# Shaping a minibinder for an N-6 DNA methylase

Target, an N-6 DNA methylase (possibly a single domain): MNSQGRGACILPNGVLFRGNEEEAVRRKIIEKRYIRGIISLPANLFFGTGIPACIIIIDKAKTSTSKGIFMIDARSGFAKDGAKNRLREQDIRRVFDAWETLENLEANGNLDDKEETIPHFARFVPYTEITNERNDCNLNVSRYITPVDAAYLHH

Starting binder, a three-helix miniprotein: MEYLKEYVEKVRENALLGLDEKIVKFLAKVTYEDFKEFNPDGTEEDLKEFLEEMDELHKRIFN

Co-folded model of the target and the binder:
Amino acid sequence: MNSQGRGACILPNGVLFRGNEEEAVRRKIIEKRYIRGIISLPANLFFGTGIPACIIIIDKAKTSTSKGIFMIDARSGFAKDGAKNRLREQDIRRVFDAWETLENLEANGNLDDKEETIPHFARFVPYTEITNERNDCNLNVSRYITPVDAAYLHH
Amino acid sequence: MEYLKEYVEKVRENALLGLDEKIVKFLAKVTYEDFKEFNPDGTEEDLKEFLEEMDELHKRIFN
């Protein structure tokens, strides 16, 4: 993966929205087109803390011509593992499959910049929406994808 | 904070990008702020354990 010029890192969610004093840095990161995609992860993946995390995908070769960011809301994909949650192999695979779906649509000129490509799970979000007055460069995935309530998944 | 600097350097390596120093400081600051928000009484050892768990999650997802 990373040998093809694509990077991936896990960061706490605060990087997506925090920084009243650091908002200019986040705007600069968005302006520089570093971010290829953002994946929101389930809560409680870490022992002893409820800090939510995300995956940031960086691919400057692809983002130099892209008009937005891929977003995946993977928060509902987990199994309980004692006092915390755990990503199962199928949860990880679902994310990679959704990413490939978005990339294939992009390659074929078929990305939808208004609707969720995979309902409640995956969407291409244009920069014009990210930088508008309502969103104000907030990158929190839940602003752009309607979440599935975990209670509905019990059925 | 030596553990936090090490973690941010791993983020730079995993991202395959030469992030400038301003972005690195931003990432470190936000990571620490999130940690303290969720762990107001957290120790440096608690921070180390959290950062190690994030690194292990990265390995599990990407190798």

The site includes the target's G7–P12 strand, the nearby G14, V15 and R18, an F46–P52 loop, and a hydrophobic patch around I92 and F96. All structures and binding effects here come from prediction, not laboratory measurement.

Mutations always refer to the binder. Each candidate is built on and compared with the reference, the best design so far.

## Helices 2 and 3 across the site

Binder D34 touches target P12, G14 and R18; binder M54 lies against target P12 and F46; binder H58 hydrogen-bonds to the backbone of target A8. Does D34E+M54L+H58T push predicted affinity up or down?

Down. E34 keeps the salt bridge to target R18, but the hydrogen bonds to target G14 and A8 disappear, and L54 misses target P12. Any of these losses could contribute.

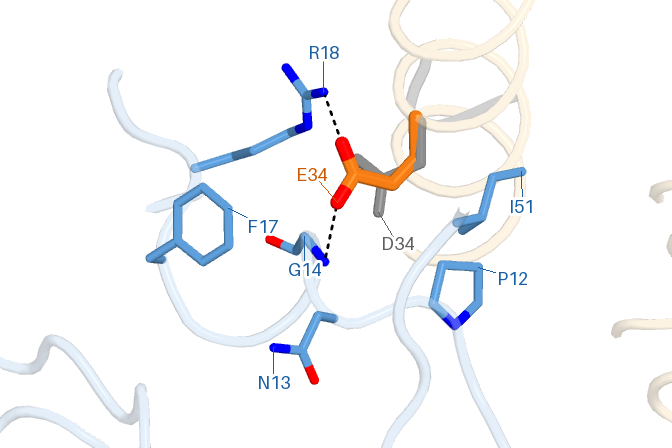
D34E near target P12, G14 and R18, with the old side chain gray, the new one orange and target residues blue. Each close-up shows one of several predicted models, with close polar atoms joined by dashes; the text counts only contacts that most of the models share.

Binder L51, in helix 3, has no lasting contact with the target. Is modelled binding lower or higher after L51V?

Lower. Valine makes no steady contact either, so the interface offers no explanation. Its weaker preference for helices may be the cause.

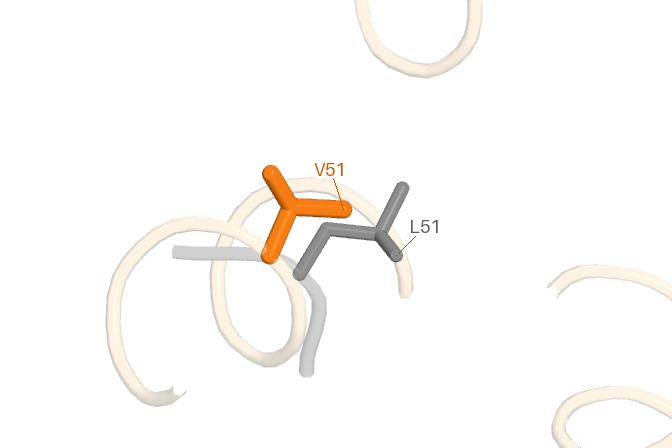
L51V, with no target residue near enough to draw.

Binder F26 rests against target E22, V25 and I29. What would you expect F26Y to do to binding, if anything?

Probably nothing, by prediction. Tyrosine adds a hydrogen bond to the backbone of target V15 but leaves target I29, perhaps an even trade.

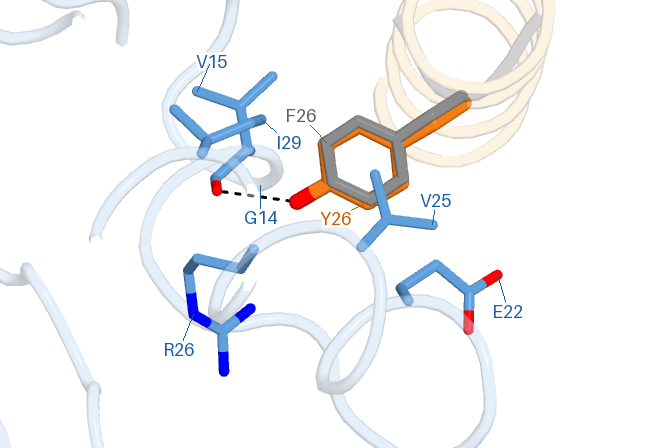
F26Y among target V15, E22, V25 and I29.

Binder I23 meets target I29 and Y34. Would I23F give a firmer predicted hold?

No, about as firm as before. The ring keeps only target I29, suggesting some tolerance for different hydrophobic shapes here.

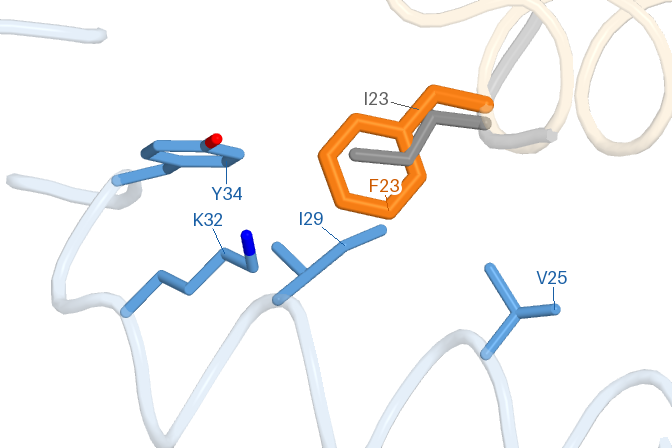
I23F beside target I29 and Y34.

Binder M54 covers target P12 and F46, while binder I61 and F62 together engage target A8, I55, L87, I92 and F96. Does M54R+I61F+F62L move computed affinity up or down?

Far down, and no reliable bound arrangement emerges. Placing a charge against a nonpolar surface while reshaping neighboring hydrophobic side chains plausibly spoils the fit.

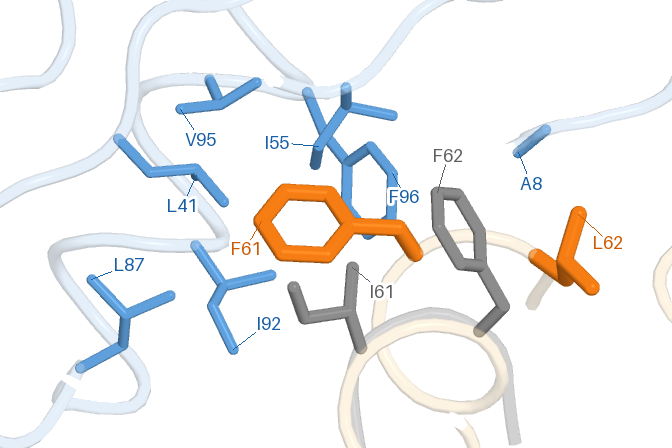
I61F+F62L near target I55, L87, I92 and F96.

Binder F26 touches target E22, V25 and I29, binder F38 lies along target G50–P52, and binder E52 has no steady partner. Is predicted binding lower or higher after F26Y+F38Y+E52K?

Neither; it is essentially the same. Y26 hydrogen-bonds to the backbones of target V15 and R18, Y38 keeps its predecessor's partners, and K52 finds none. Extra hydrogen bonds need not bring a gain.

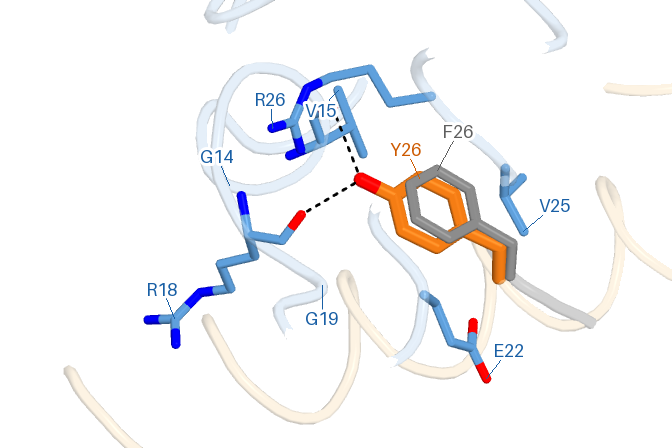
F26Y near target V15, R18, E22 and V25.

Binder F26 and F38 have those same starting contacts, and binder E49 has no regular contact. What should F26Y+F38Y+E49R do to predicted binding?

Strengthen it, and this candidate becomes the reference. Y26 bonds to the backbone of target V15, Y38 stays in place, and R49 reaches target F47. Arginine can lie favorably against an aromatic ring, and both tyrosines appeared in the previous, neutral candidate. E49R is therefore the likeliest contributor, though it is not tested alone.

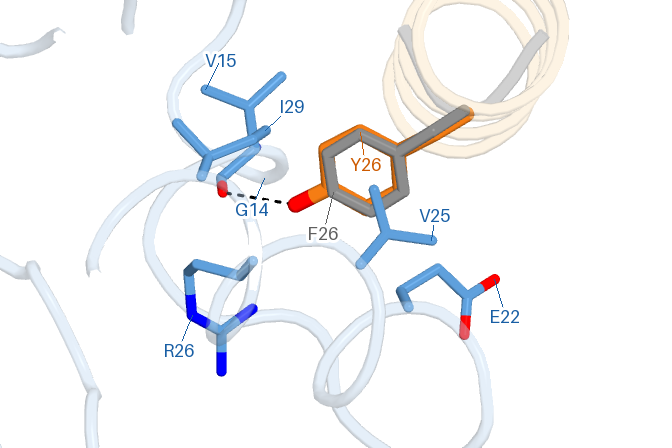
F26Y near target V15, E22 and V25.

## The target's strand and its flanks

Binder Y7 hydrogen-bonds to the backbone of target I10, binder D34 pairs with target R18, and binder I61 contacts target I92 and F96. Would Y7K+D34E+I61L hold the target more firmly in the model?

No, far less firmly. E34 retains the aspartate's interactions, but K7 loses its hold and L61 loses target F96. Binder V11 and N14 also let go of the strand, so a loosened helix 1 is a plausible cause.

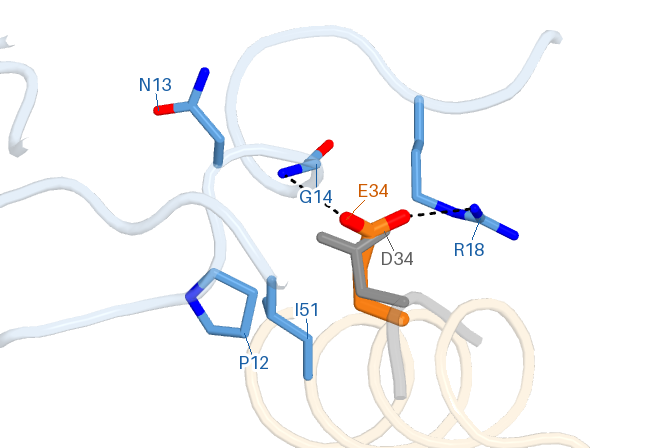
D34E beside target P12, G14 and R18.

Binder L17 touches target Y34 and I58, binder Y26 bonds to target V15, and binder L57 rests on target I10 and F46. Does L17F+Y26N+L57M send predicted affinity up or down?

Down. M57 adds target L87, but F17 exchanges its partners for target G5, and N26 loses target V15. Reduced hydrophobic contact at binder positions 17 and 26 may outweigh the addition.

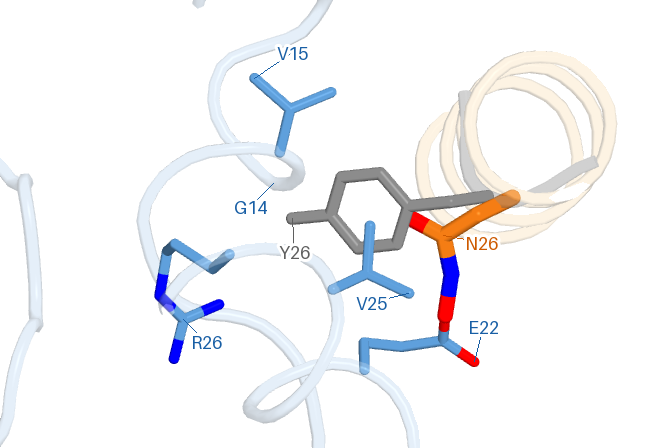
Y26N near target V15, E22 and V25.

Binder V11 sits against target C9 and L11, binder D34 pairs with target R18, and binder L57 meets target I10 and F46. Is computed binding lower or higher after V11F+D34N+L57F?

Much lower. F57 adds target L41, L45 and L87, yet F11 loses target L11 and uncharged N34 gives up the salt bridge. Binder N14's bond to the strand also goes, perhaps because the larger rings displace the helices.

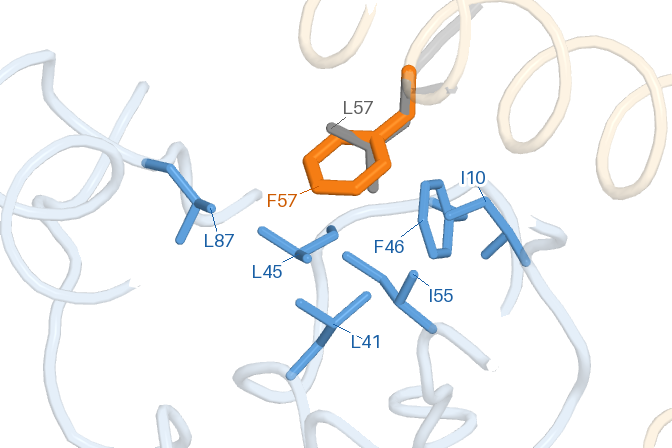
L57F among target I10, L41, L45, F46 and L87.

Binder L17 contacts target Y34 and I58, binder V30 covers target G14, V15 and R18, and binder D34 engages target P12, G14 and R18. What would you expect from L17V+V30I+D34E?

Stronger predicted binding, making this the new reference. V17 adds target K60, I30 keeps the same partners, and E34 lies along target R18 while retaining its polar bonds. Binder E33 also gains a salt bridge to that arginine. A closer fit there may help, but no mutation is isolated, and D34E also appeared in weaker candidates.

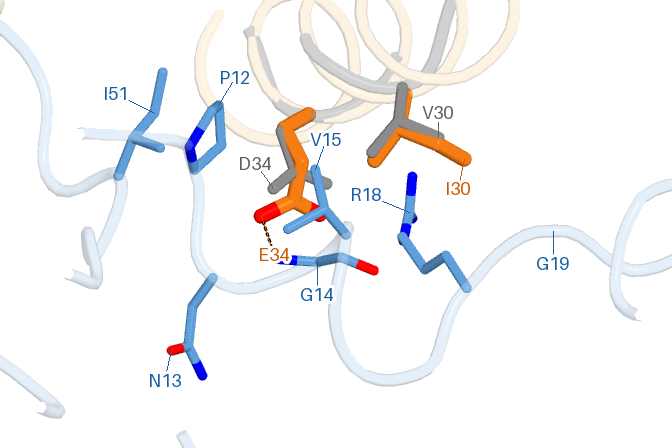
D34E+V30I around target G14, V15 and R18.

Binder H58 hydrogen-bonds to the backbone of target A8 and touches target I10. Would H58T tighten the modelled grip?

No, it loosens it greatly. Threonine still touches target I10 but loses the hydrogen bond, probably because it is too short. Binder N14's bond to target A8 goes too, suggesting that histidine helps position the strand. This may also account for the first candidate's decline.

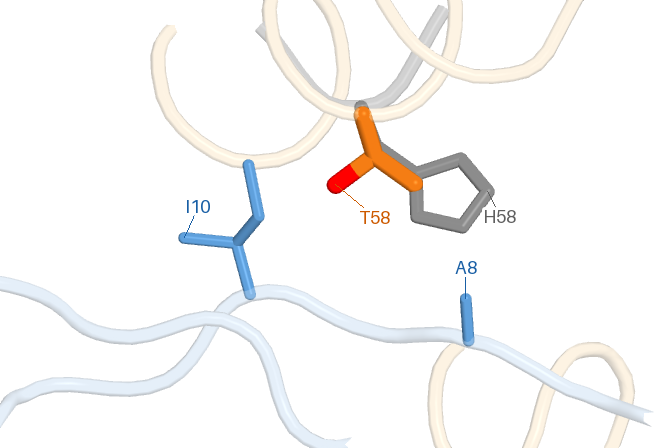
H58T beside target A8 and I10.

Binder N14 shares a backbone hydrogen bond with target A8, binder I30 covers target G14, V15 and R18, and binder R49 meets target F47. Does N14L+I30V+R49K push predicted affinity up or down?

Down. V30 keeps its partners, but L14 only grazes the strand and K49 loses target F47. The missing bond at position 14 involves backbone atoms, so leucine presumably acts indirectly, by shifting the chain.

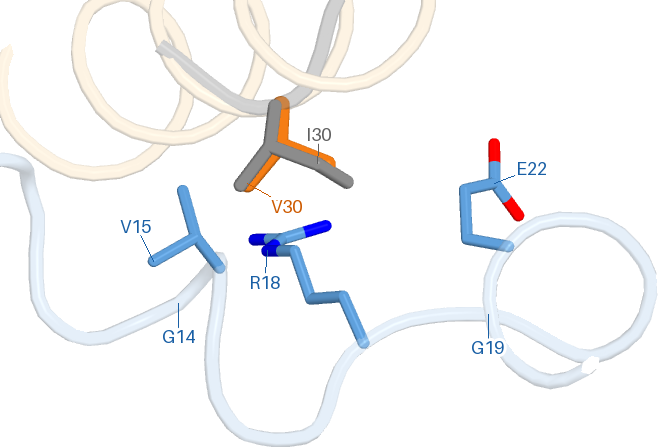
I30V near target G14, V15 and R18.

Binder N14 and I30 start from those same contacts, and binder K22 just brushes target V25. Is modelled binding lower or higher after N14L+K22E+I30V?

Lower. E22 on the binder gains a salt bridge to target K28, but the bond to target A8 is again absent. The shared N14L+I30V pair is the likely liability, with the lost bond its most visible cost.

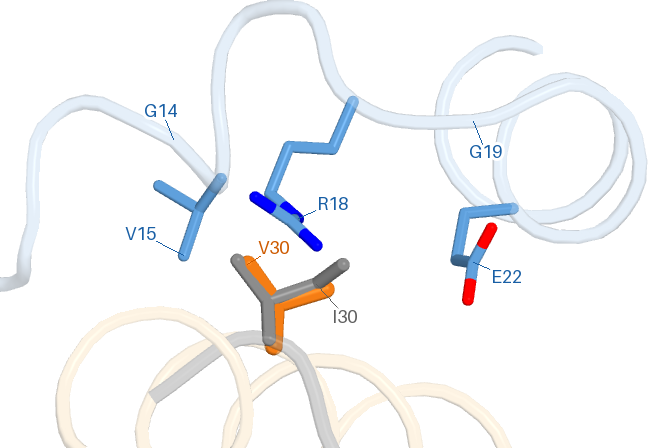
I30V beside target V15, R18 and E22.

## The first loop and the surrounding helices

Binder L16, in the loop after helix 1, lies against target R6 and G7. What should L16K do to binding, if anything?

It is predicted to strengthen it, and this candidate becomes the reference. Lysine keeps the same partners, so the contacts do not explain the gain. Perhaps its charged tip suits a partly exposed position.

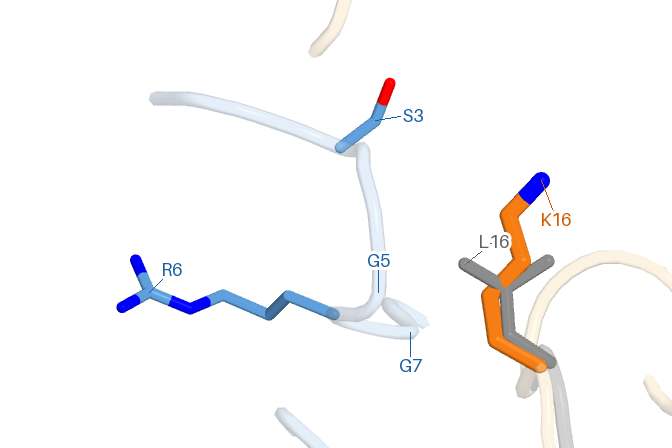
L16K near target R6 and G7.

Binder A15 skims target G7, C9 and I58; binder E34 engages target P12, G14 and R18; binder E53 touches target F46 and bonds to the backbone of target F47. Would A15F+E34D+E53K give a firmer computed hold?

No, a far weaker one. F15 spreads over target A8, C9, L11, I56 and I58, but binder Y7 loses its bond to target I10, possibly through crowding. D34 keeps its polar bonds, while K53 loses target F47, its amine being unable to accept a hydrogen bond as glutamate can.

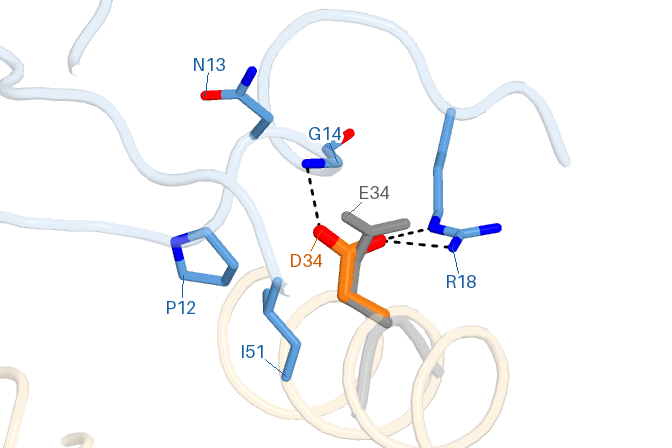
E34D near target P12, G14 and R18.

Binder V11 contacts target C9 and L11, binder K29 touches target E22, and binder L57 meets target I10 and F46. Does V11T+K29G+L57F move predicted affinity up or down?

Sharply down. F57 again reaches target L41, L45 and L87, but polar T11 makes only slight contact, and G29 loses its partner and may destabilize helix 2. Both L57F candidates fare badly, though both also replace binder V11, so the blame cannot be separated.

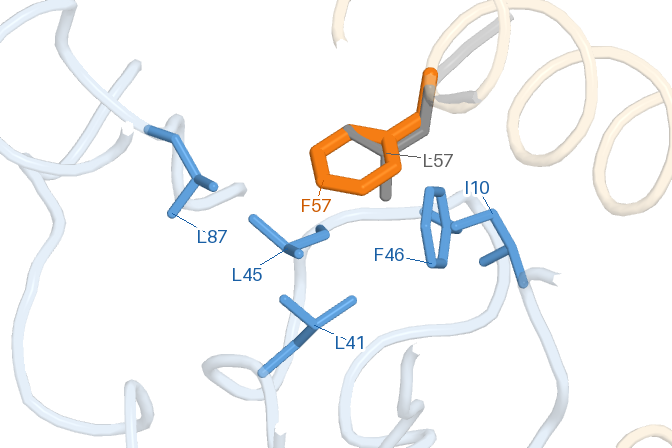
L57F near target I10, L41, L45, F46 and L87.

Binder I30, midway along helix 2, covers target G14, V15 and R18. Is predicted binding lower or higher after I30P?

Much lower. Proline retains only target V15, and binder V11 and V17 lose contacts elsewhere. Lacking a backbone NH, proline probably distorts the helix and unsettles the wider interface.

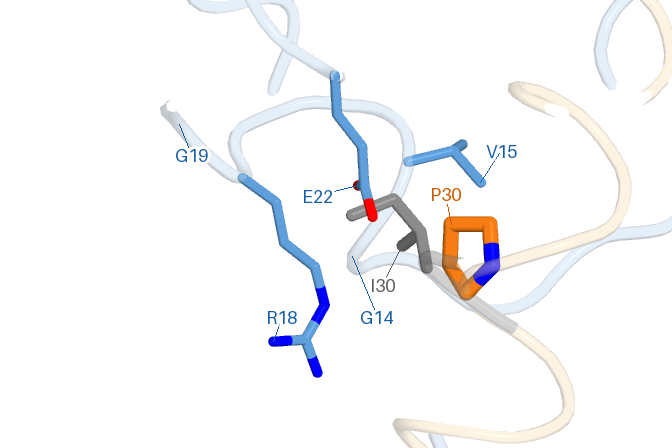
I30P beside target G14, V15 and R18.

## The whole interface

The best design carries L16K+L17V+F26Y+V30I+D34E+F38Y+E49R. It has a confidently modelled interface and is predicted to bind far better than the starting design.

Final sequence: MEYLKEYVEKVRENAKVGLDEKIVKYLAKITYEEFKEYNPDGTEEDLKRFLEEMDELHKRIFN

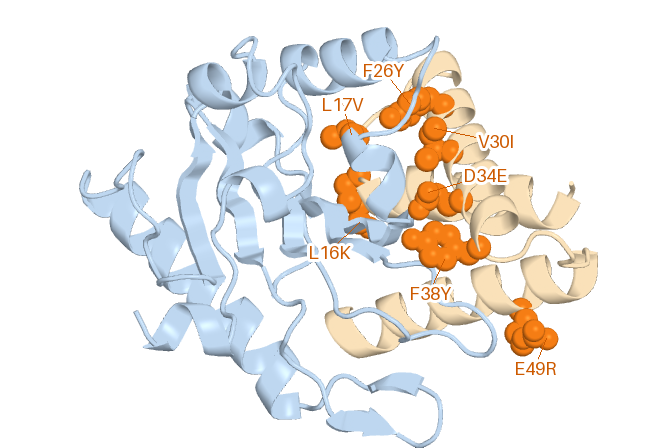
The final complex, with the target pale blue, the binder pale orange and side chains that differ from the start as orange spheres.

The predictions favor a binder that secures the backbone of the target's strand. Binder H58 and N14 bond to target A8, and binder Y7 to target I10, with the clearest evidence for histidine at 58. Around these bonds, they favor keeping the hydrophobic fit of binder V11, M54, L57, I61 and F62.

On helix 2, they favor an aromatic residue at 26, a branched hydrophobic one at 30, and acidic side chains at 33, 34 and 37 facing target R18. The target's F46–P52 loop is served by binder Y38, F50, E53 and probably R49. In the binder's first loop, lysine is preferred to leucine at 16.

The predictions argue against proline at 30, valine at 51 and threonine at 58. Less certainly, since the mutations come in groups, they discourage charge at 54 and bulky rings at 11, 15 or 57. Added contacts repeatedly fail to make up for lost hydrogen bonds to the target's strand.